User: The target is an immunoglobulin-like domain-containing protein from unclassified Pseudomonas, and the binder is a nanobody. Residues are numbered sequentially along each chain.
Target: MAKLTATETVSEGGQITYTVTLTNKDGLPINSHSALTLTLSDCKTVITVPANGTTGSVTVTAPDNVYSGANAPVEQSLKYVSGADAWKFEQLTLDETKVSTEVTDEPG
Starting nanobody: QVQLVESGGGLVQAGGSLRLSCAASGFTIDHLVSAWYRQAPGKEREWVAAIDGKHDIIKYADSVKGRFTISRDNAKNTVYLQMNSLKPEDTAVYYCYVLYRRPYWGQGTQVTVSA

Predicted structure:
């Protein structure tokens, strides 16, 4: 199972950290693999889980929509996984649950 | 509906060639990891070849290197396995594998190589 988590709340222009965690069906870490690349639902945010790693993360900057009005939450989900040896995961499933980051107004 | 449909199997003499096709529907294979596996009677399923569509990396099992070529056609949403210089030990049911959000498997296509 690959599961995505994200920073819950961030100010405009702040940093959102997305983390992927790999576990087996018993909830134990998976740590015998080549590097994996996970692409999020925006089709551009990429997280690398290093070879033999159980987690990977990436940090992105939250949108700054000060002139556009509303600060909509930033939503992402796992879309697909890649990697030269990803085929070795006959049982890997991406948890497609959306994660949501609230974006607050920051004092200017 | 997500589906993988293999075709192109059959009976061939040793030294011959076959081309397997795996047509995908319900998703686009463009950046995905695709592979071919095979299972001979009484044996465990084994990996044959893989393509990492995102990074354009291709790998083969040692037993097929130089004889088999995995490829894809994104316009037809299809993965191929070109099998040359076939040997009787290549006799198996061949399965297409695509990793989208979980593994998807085809139903398999029989390849039989006679001496």
């Amino acid at each position: 199972m690959a599961k995505l988590t994200a920073t819950e709340t961030v100010s405009e222009g702040g940093q959102i950290t997305y983390t992927v965690t790999l576990t087996n069906k018993d909830g134990l870490p998976i740590n015998s693999h080549s590097a994996l690349t996970l692409t999020l639902s925006d089709c551009k945010t990429v997280i690398t889980v290093p070879a033999n790693g159980t987690t990977g993360s990436v940090t992105v900057t939250a949108p700054d929509n000060v002139y556009s009005g509303a600060n909509a939450p930033v939503e992402q989900s796992l879309k697909y996984v890649s990697g030269a040896d990803a085929w070795k995961f006959e049982q890997l499933t991406l948890d497609e649950t959306k994660v949501s980051t609230e974006v607050t107004d920051e004092p200017g | 509906q997500v589906q993988l449909v293999e075709s192109g199997g059959g009976l061939v003499q040793a030294g011959g060639s076959l081309r397997l096709s795996c047509a995908a529907s319900g998703f686009t294979i463009d950046h995905l990891v695709s592979a071919w596996y095979r299972q001979a009677p009484g044996k465990e399923r084994e990996w044959v070849a893989a393509i990492d569509g995102k990074h354009d990396i291709i790998k083969y099992a040692d037993s097929v290197k130089g004889r088999f070529t995995i490829s894809r056609d994104n316009a037809k949403n299809t993965v191929y396995l070109q099998m040359n210089s076939l040997k009787p030990e290549d006799t198996a049911v061949y399965y297409c594998y695509v990793l989208y959000r979980r593994p998807y498997w085809g139903q398999g296509t029989q390849v039989t190589v006679s001496a």
The complexes are computed, and each sequence change's effect is inferred from how a structure prediction model scores the interface; nothing here is measured. The first candidate makes two substitutions in CDR2, Lys54→Asn and Lys59→Met. How does it fare?

Expert: It is predicted to bind much more weakly, so the starting nanobody remains the working design. There, binder Lys54 packs on target Thr37 and Ser82, while Lys59 forms a salt bridge with target Asp85. Methionine has no charge to offer Asp85, and asparagine is shorter than lysine, which may explain the drop. The model settles on no dependable placement for either new side chain, and the two effects can't be separated.

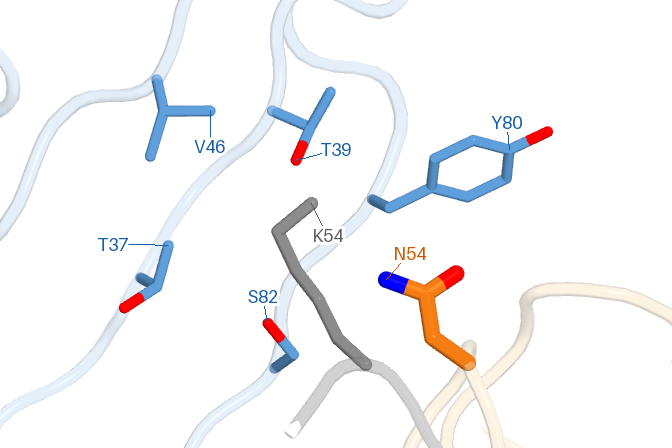
Lys54→Asn near target Thr37, Thr39, Val46, Tyr80 and Ser82, with the old side chain in gray, the new one in orange and the target in blue. Throughout, dashed lines are the polar contacts of just the one model drawn; the discussion ignores those that don't recur across predictions.

User: What does Tyr97→Arg do, in CDR3?

Expert: This candidate is predicted to bind more weakly and is not carried forward. In the working design, Tyr97 packs on target Trp87 and its side chain hydrogen-bonds to the backbone of Phe89. Arginine's position is uncertain in the model. A likely reason for the loss is that a charged chain is a poor substitute for tyrosine's ring against Trp87.

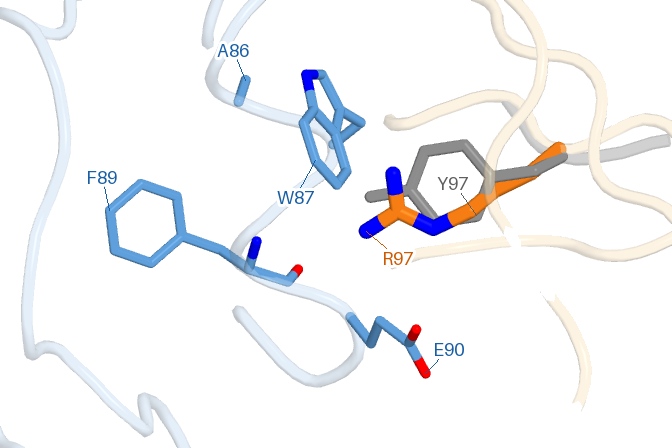
Tyr97→Arg beside target Ala86, Trp87, Phe89 and Glu90.

User: Back in CDR2, what if Lys59→His is made alone?

Expert: Binding is predicted to be much weaker, and Lys59 stays. This is the residue that pairs with target Asp85. Histidine is shorter and mostly uncharged at neutral pH, so it probably can't replace that salt bridge. The model doesn't place it reliably.

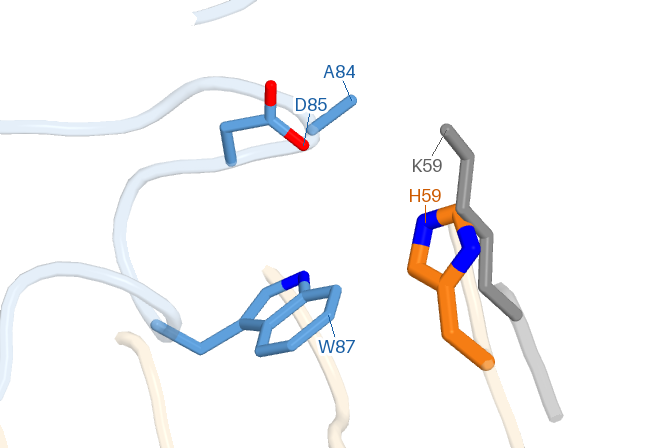
Lys59→His near target Ala84, Asp85 and Trp87.

User: Next is Ala35→Leu, in CDR1.

Expert: Much weaker binding is predicted here too, leaving the working design unchanged. Ala35 only grazes target Trp87, so little direct contact is at stake. The extra bulk of leucine may not fit in this spot, though its modelled position is too unsure to show how.

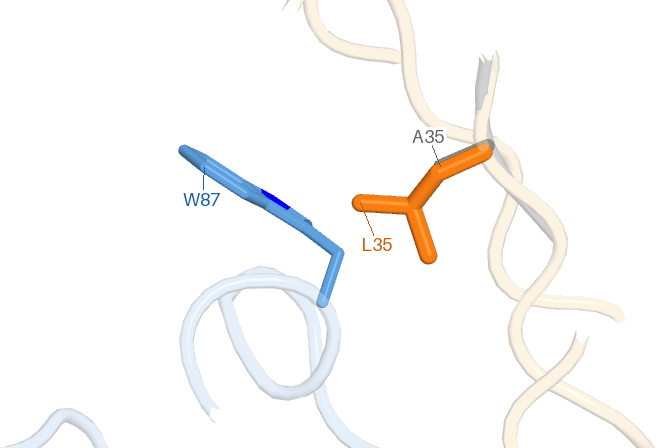
Ala35→Leu near target Trp87, with the variant laid onto the earlier design's pose.

User: The next candidate pairs His55→Glu in CDR2 with Leu99→Arg in CDR3.

Expert: The pair is predicted to bind much more weakly and is dropped. His55 packs on target Thr37, and Leu99 packs on Val81 and Ala86. Placing a charged arginine against those two nonpolar residues looks unfavorable, but the glutamate could contribute as well. Neither replacement has a trustworthy modelled position.

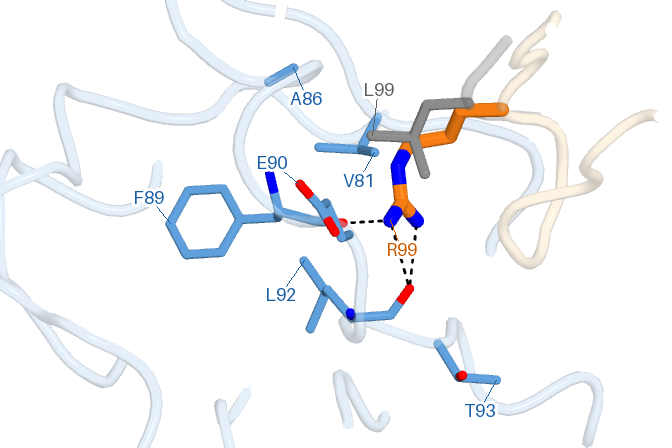
Leu99→Arg near target Val81, Ala86, Phe89, Glu90, Leu92 and Thr93.

User: How about Tyr100→Trp, also in CDR3?

Expert: It is predicted to bind more weakly, so Tyr100 is kept. That tyrosine packs on target Tyr80. Tryptophan is also aromatic but larger, and the site may lack room for it; the model leaves its contacts unresolved.

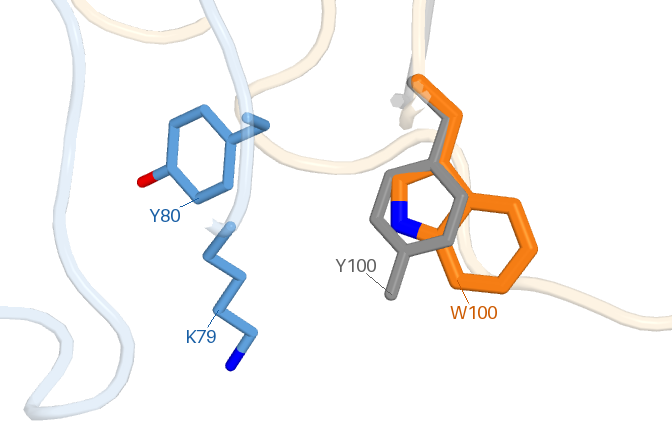
Tyr100→Trp beside target Lys79 and Tyr80.

User: And a smaller side chain there, Tyr100→Asn?

Expert: The predicted loss is large, bigger than with tryptophan, and the working design stands. Asparagine is small and polar, with no ring to lay against target Tyr80, which plausibly accounts for the result. Its own contacts can't be read with confidence.

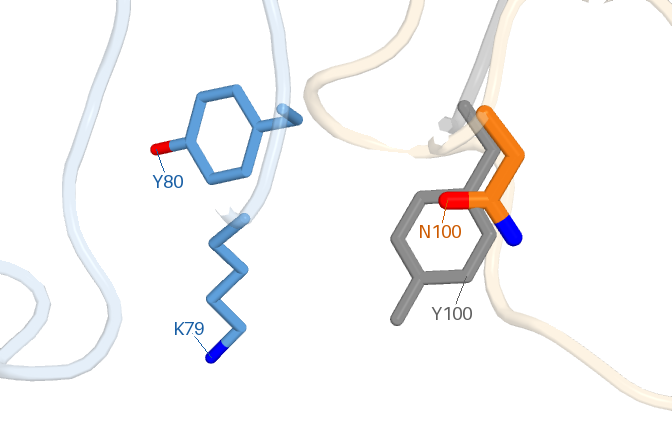
Tyr100→Asn beside target Lys79 and Tyr80.

User: Now two at once: Ala50→Thr in CDR2 and Pro103→Lys in CDR3.

Expert: Together they are predicted to bind much more weakly, and neither is adopted. Ala50 packs on target Trp87; Pro103 packs on Glu90 and Gln91. Threonine is bulkier than alanine, which may crowd Trp87, but the model gives no clear view of either new side chain, and the share due to each is unknown.

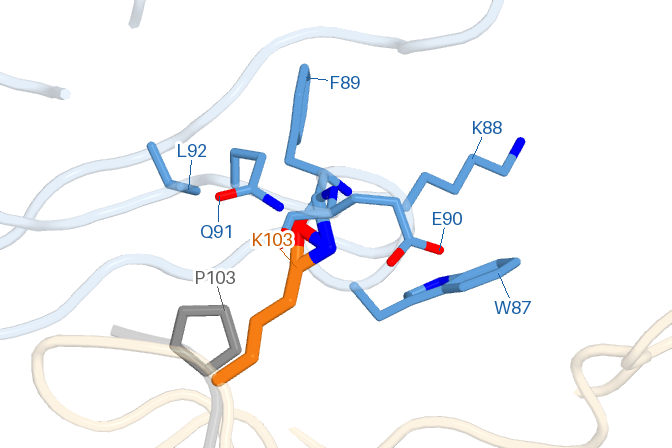
Pro103→Lys near target Trp87, Lys88, Phe89, Glu90, Gln91 and Leu92.

User: What happens with Leu99→Arg by itself?

Expert: By itself it is still predicted to bind much more weakly, so leucine remains. This isolates one half of the earlier pair: arginine at 99 is enough to cause a large loss, while the effect of His55→Glu stays unknown. The likely problem is charge where Leu99 meets nonpolar Val81 and Ala86 of the target.

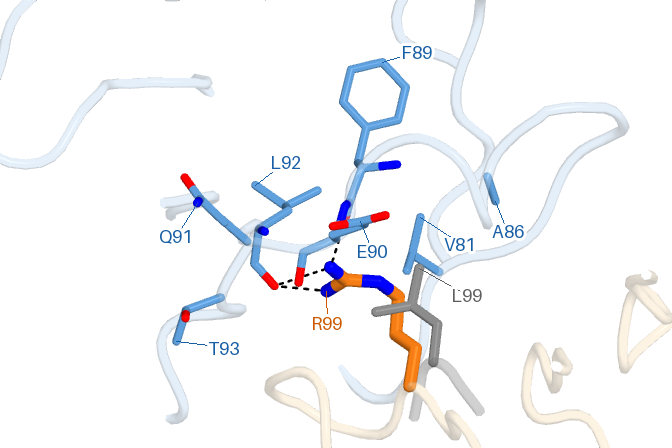
Leu99→Arg, made alone, near target Val81, Ala86, Phe89, Glu90, Gln91, Leu92 and Thr93.

User: The next candidate combines His31→Pro in CDR1 with Arg101→Leu in CDR3.

Expert: This one is predicted to bind more tightly, and both substitutions enter the working design. Pro31 packs on target Tyr80, as His31 did. Arg101 had a salt bridge with Glu96, a side-chain hydrogen bond to the backbone of Lys79, and packing on Lys79, Leu94 and Glu96. Leu101 gives up the first two but still packs on Leu94 and Glu96, and the backbone pairing with Leu94 survives. Leucine may suit nonpolar Leu94 well, but the contacts don't show why the exchange pays off overall, or which substitution matters more.

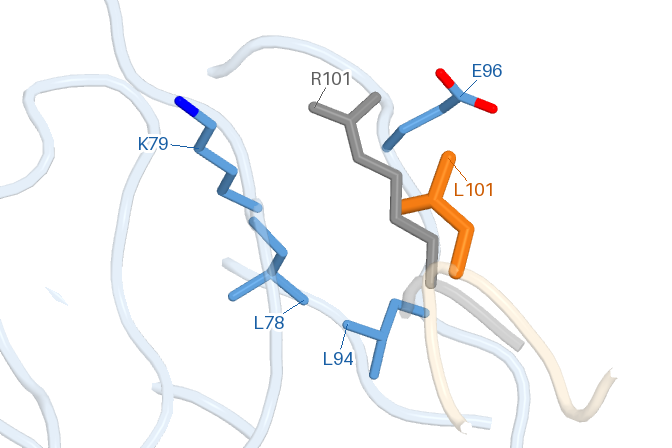
Arg101→Leu near target Leu78, Lys79, Leu94 and Glu96.

User: From there, Leu99→Pro and Tyr100→Phe, neighbors in CDR3?

Expert: The double substitution is predicted to bind more weakly and is set aside. Pro99 keeps Ala86 but loses Val81. Phe100 packs on target Tyr80, whereas Tyr100 in the current working design has only marginal contact with Lys79 and Leu94. Elsewhere, Asp52 loses its hydrogen bond to the backbone of Gly83. Proline's smaller side chain may fill the site beside Val81 less well, but the two changes aren't tested apart.

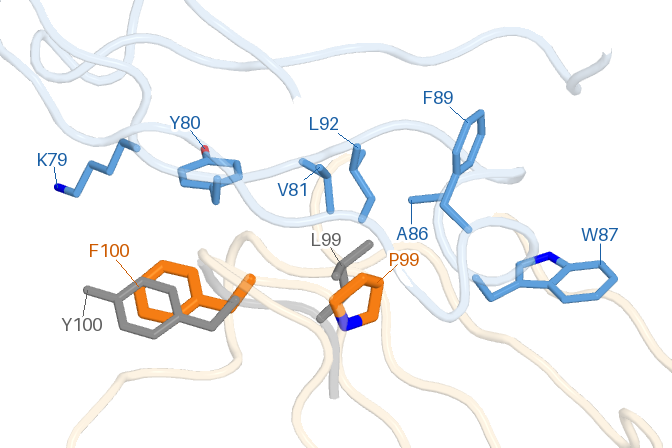
Leu99→Pro and Tyr100→Phe near target Lys79, Tyr80, Val81, Ala86, Trp87, Phe89 and Leu92.

User: Does Ala35→Ile behave differently from leucine?

Expert: No, it too is predicted to bind much more weakly, and Ala35 stays. Isoleucine is branched differently but is similarly bulky, so lack of space near target Trp87 remains the simplest inference. Again, the model can't fix the new side chain's position.

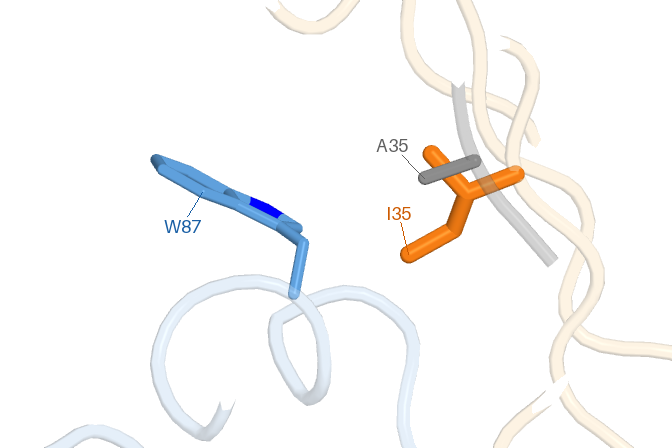
Ala35→Ile near target Trp87.

User: Then Val33→Phe in CDR1 with Lys54→Ala in CDR2.

Expert: Much weaker binding is predicted, and the working design is unchanged. Val33 packs on target Ser82, Ala86 and Trp87, and Lys54 on Ser82. Phenylalanine may be too large for the first site, while alanine is too short to reach as lysine does. With both new placements doubtful, the loss can't be divided between them.

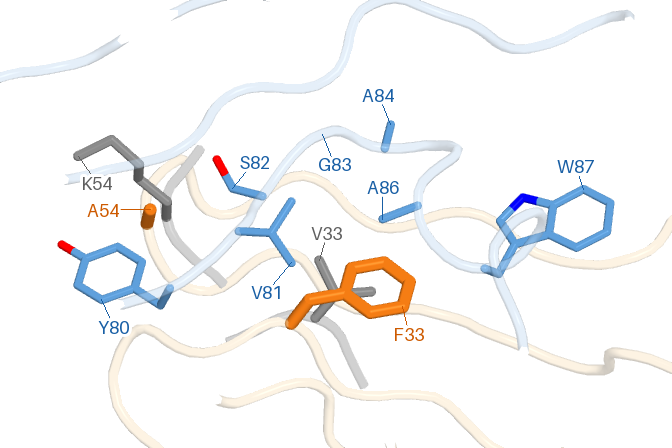
Val33→Phe and Lys54→Ala near target Tyr80, Val81, Ser82, Gly83, Ala84, Ala86 and Trp87.

User: What about Tyr97→Met in CDR3?

Expert: It is predicted to bind about as tightly as the working design, so it isn't carried forward. Met97 still packs on target Trp87 but loses the side-chain hydrogen bond to the backbone of Phe89, and Val33 no longer packs on Ala86. Methionine's large, nonpolar side chain probably preserves enough of the contact with Trp87 to compensate.

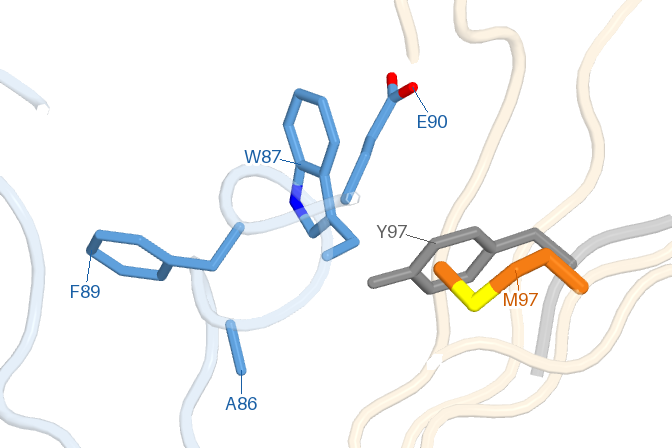
Tyr97→Met beside target Ala86, Trp87, Phe89 and Glu90.

User: And Asp30→Glu, in CDR1?

Expert: This is predicted to bind more tightly, and Glu30 joins the working design. Neither aspartate nor glutamate has a steady contact with the target, so any benefit must be indirect. Nearby, the backbone of Pro31 gains a hydrogen bond to Ser82, and Lys54 again packs on Thr37. Whether the longer side chain causes those shifts is unclear.

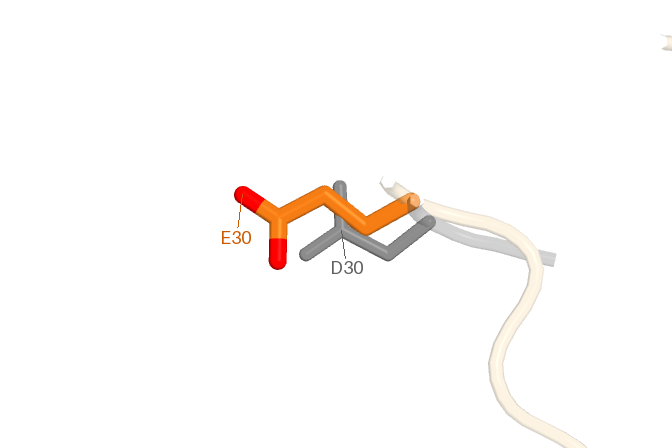
Asp30→Glu, with no target residue close enough to be drawn.

User: Next, Pro103→Val in CDR3.

Expert: It is predicted to bind more tightly, and Val103 is kept. It packs on target Glu90 and Gln91 just as Pro103 did, and adds a backbone-to-backbone hydrogen bond with Leu92. Valine's backbone is freer to hydrogen-bond than proline's, a plausible source of the gain. Leu99 also reaches Leu92 now, though Lys59 no longer packs on Ala84.

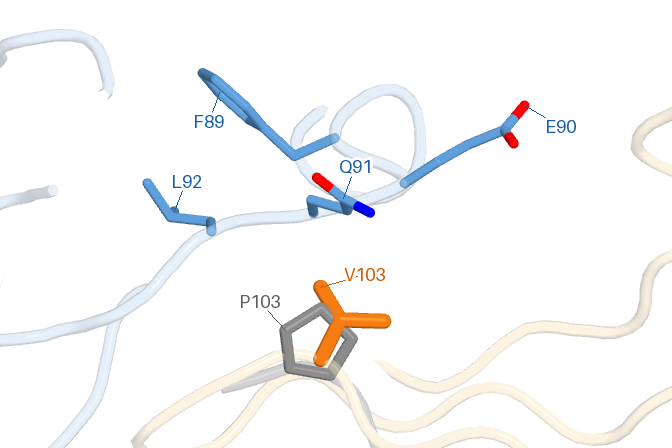
Pro103→Val near target Phe89, Glu90, Gln91 and Leu92.

User: Finally, Leu99→Phe?

Expert: This candidate is predicted to bind more weakly, so Leu99 stays. Phe99 keeps Val81 and Leu92 and adds Phe89 and Leu94, but gives up Ala86. Asp52 also loses its hydrogen bond to the backbone of Ala84, and Lys54 its packing on Thr37. The larger ring may disturb its surroundings, so that more contacts at 99 don't mean a better interface.

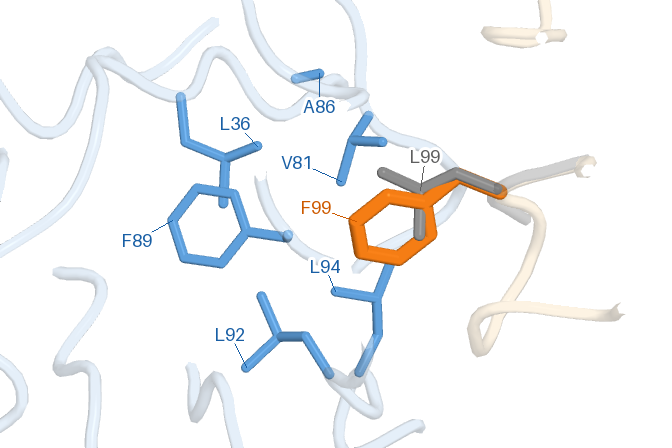
Leu99→Phe near target Leu36, Val81, Ala86, Phe89, Leu92 and Leu94.

User: Which design comes out best overall?

Expert: The one carrying Asp30→Glu, His31→Pro, Arg101→Leu and Pro103→Val, which is predicted to bind much more tightly than the starting nanobody.
Best design: QVQLVESGGGLVQAGGSLRLSCAASGFTIEPLVSAWYRQAPGKEREWVAAIDGKHDIIKYADSVKGRFTISRDNAKNTVYLQMNSLKPEDTAVYYCYVLYLRVYWGQGTQVTVSA

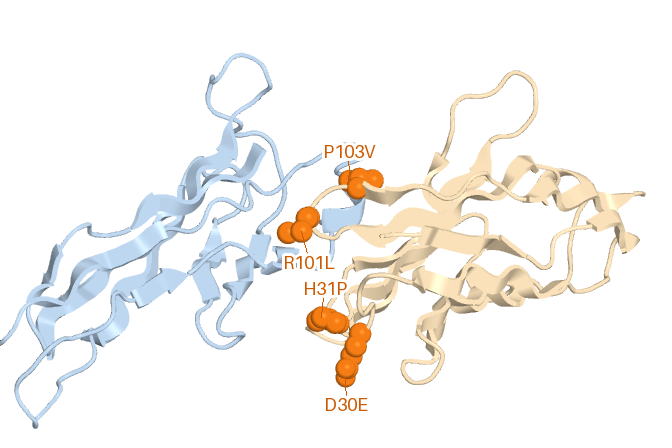
The whole final complex, with the target in pale blue, the binder in pale orange and the side chains that differ from the start as orange spheres.

User: So what does this target want from a binder?

Expert: The predictions favor a snug, largely nonpolar center with charges matched at its edges. Around target Trp87, keep position 35 small, since both larger side chains tried there do badly. Ala50 and Val33 also sit against Trp87; enlarging them looks risky, but each was changed only alongside another residue. Position 97 wants a large side chain that can pack on Trp87: tyrosine and methionine serve about equally, arginine does not.

Leucine is the best choice tried at 99, beside target Val81, Ala86 and Leu92. Avoid arginine there; phenylalanine also falls short, and proline does so in a pair. At 101, leucine packs near Leu94, though its benefit is not separated from that of Pro31. At 103, valine adds backbone pairing with Leu92, while lysine appears only in a failed pair.

At the edge, keep Lys59 for target Asp85. Lys54, reaching Thr37 and Ser82, also seems worth keeping, though it was never replaced alone. Tyr100 was better than tryptophan or asparagine in the starting design, but its contact fades later, so its role is less certain. Glu30 is favored without touching the target, a reminder that contacts alone don't explain every prediction.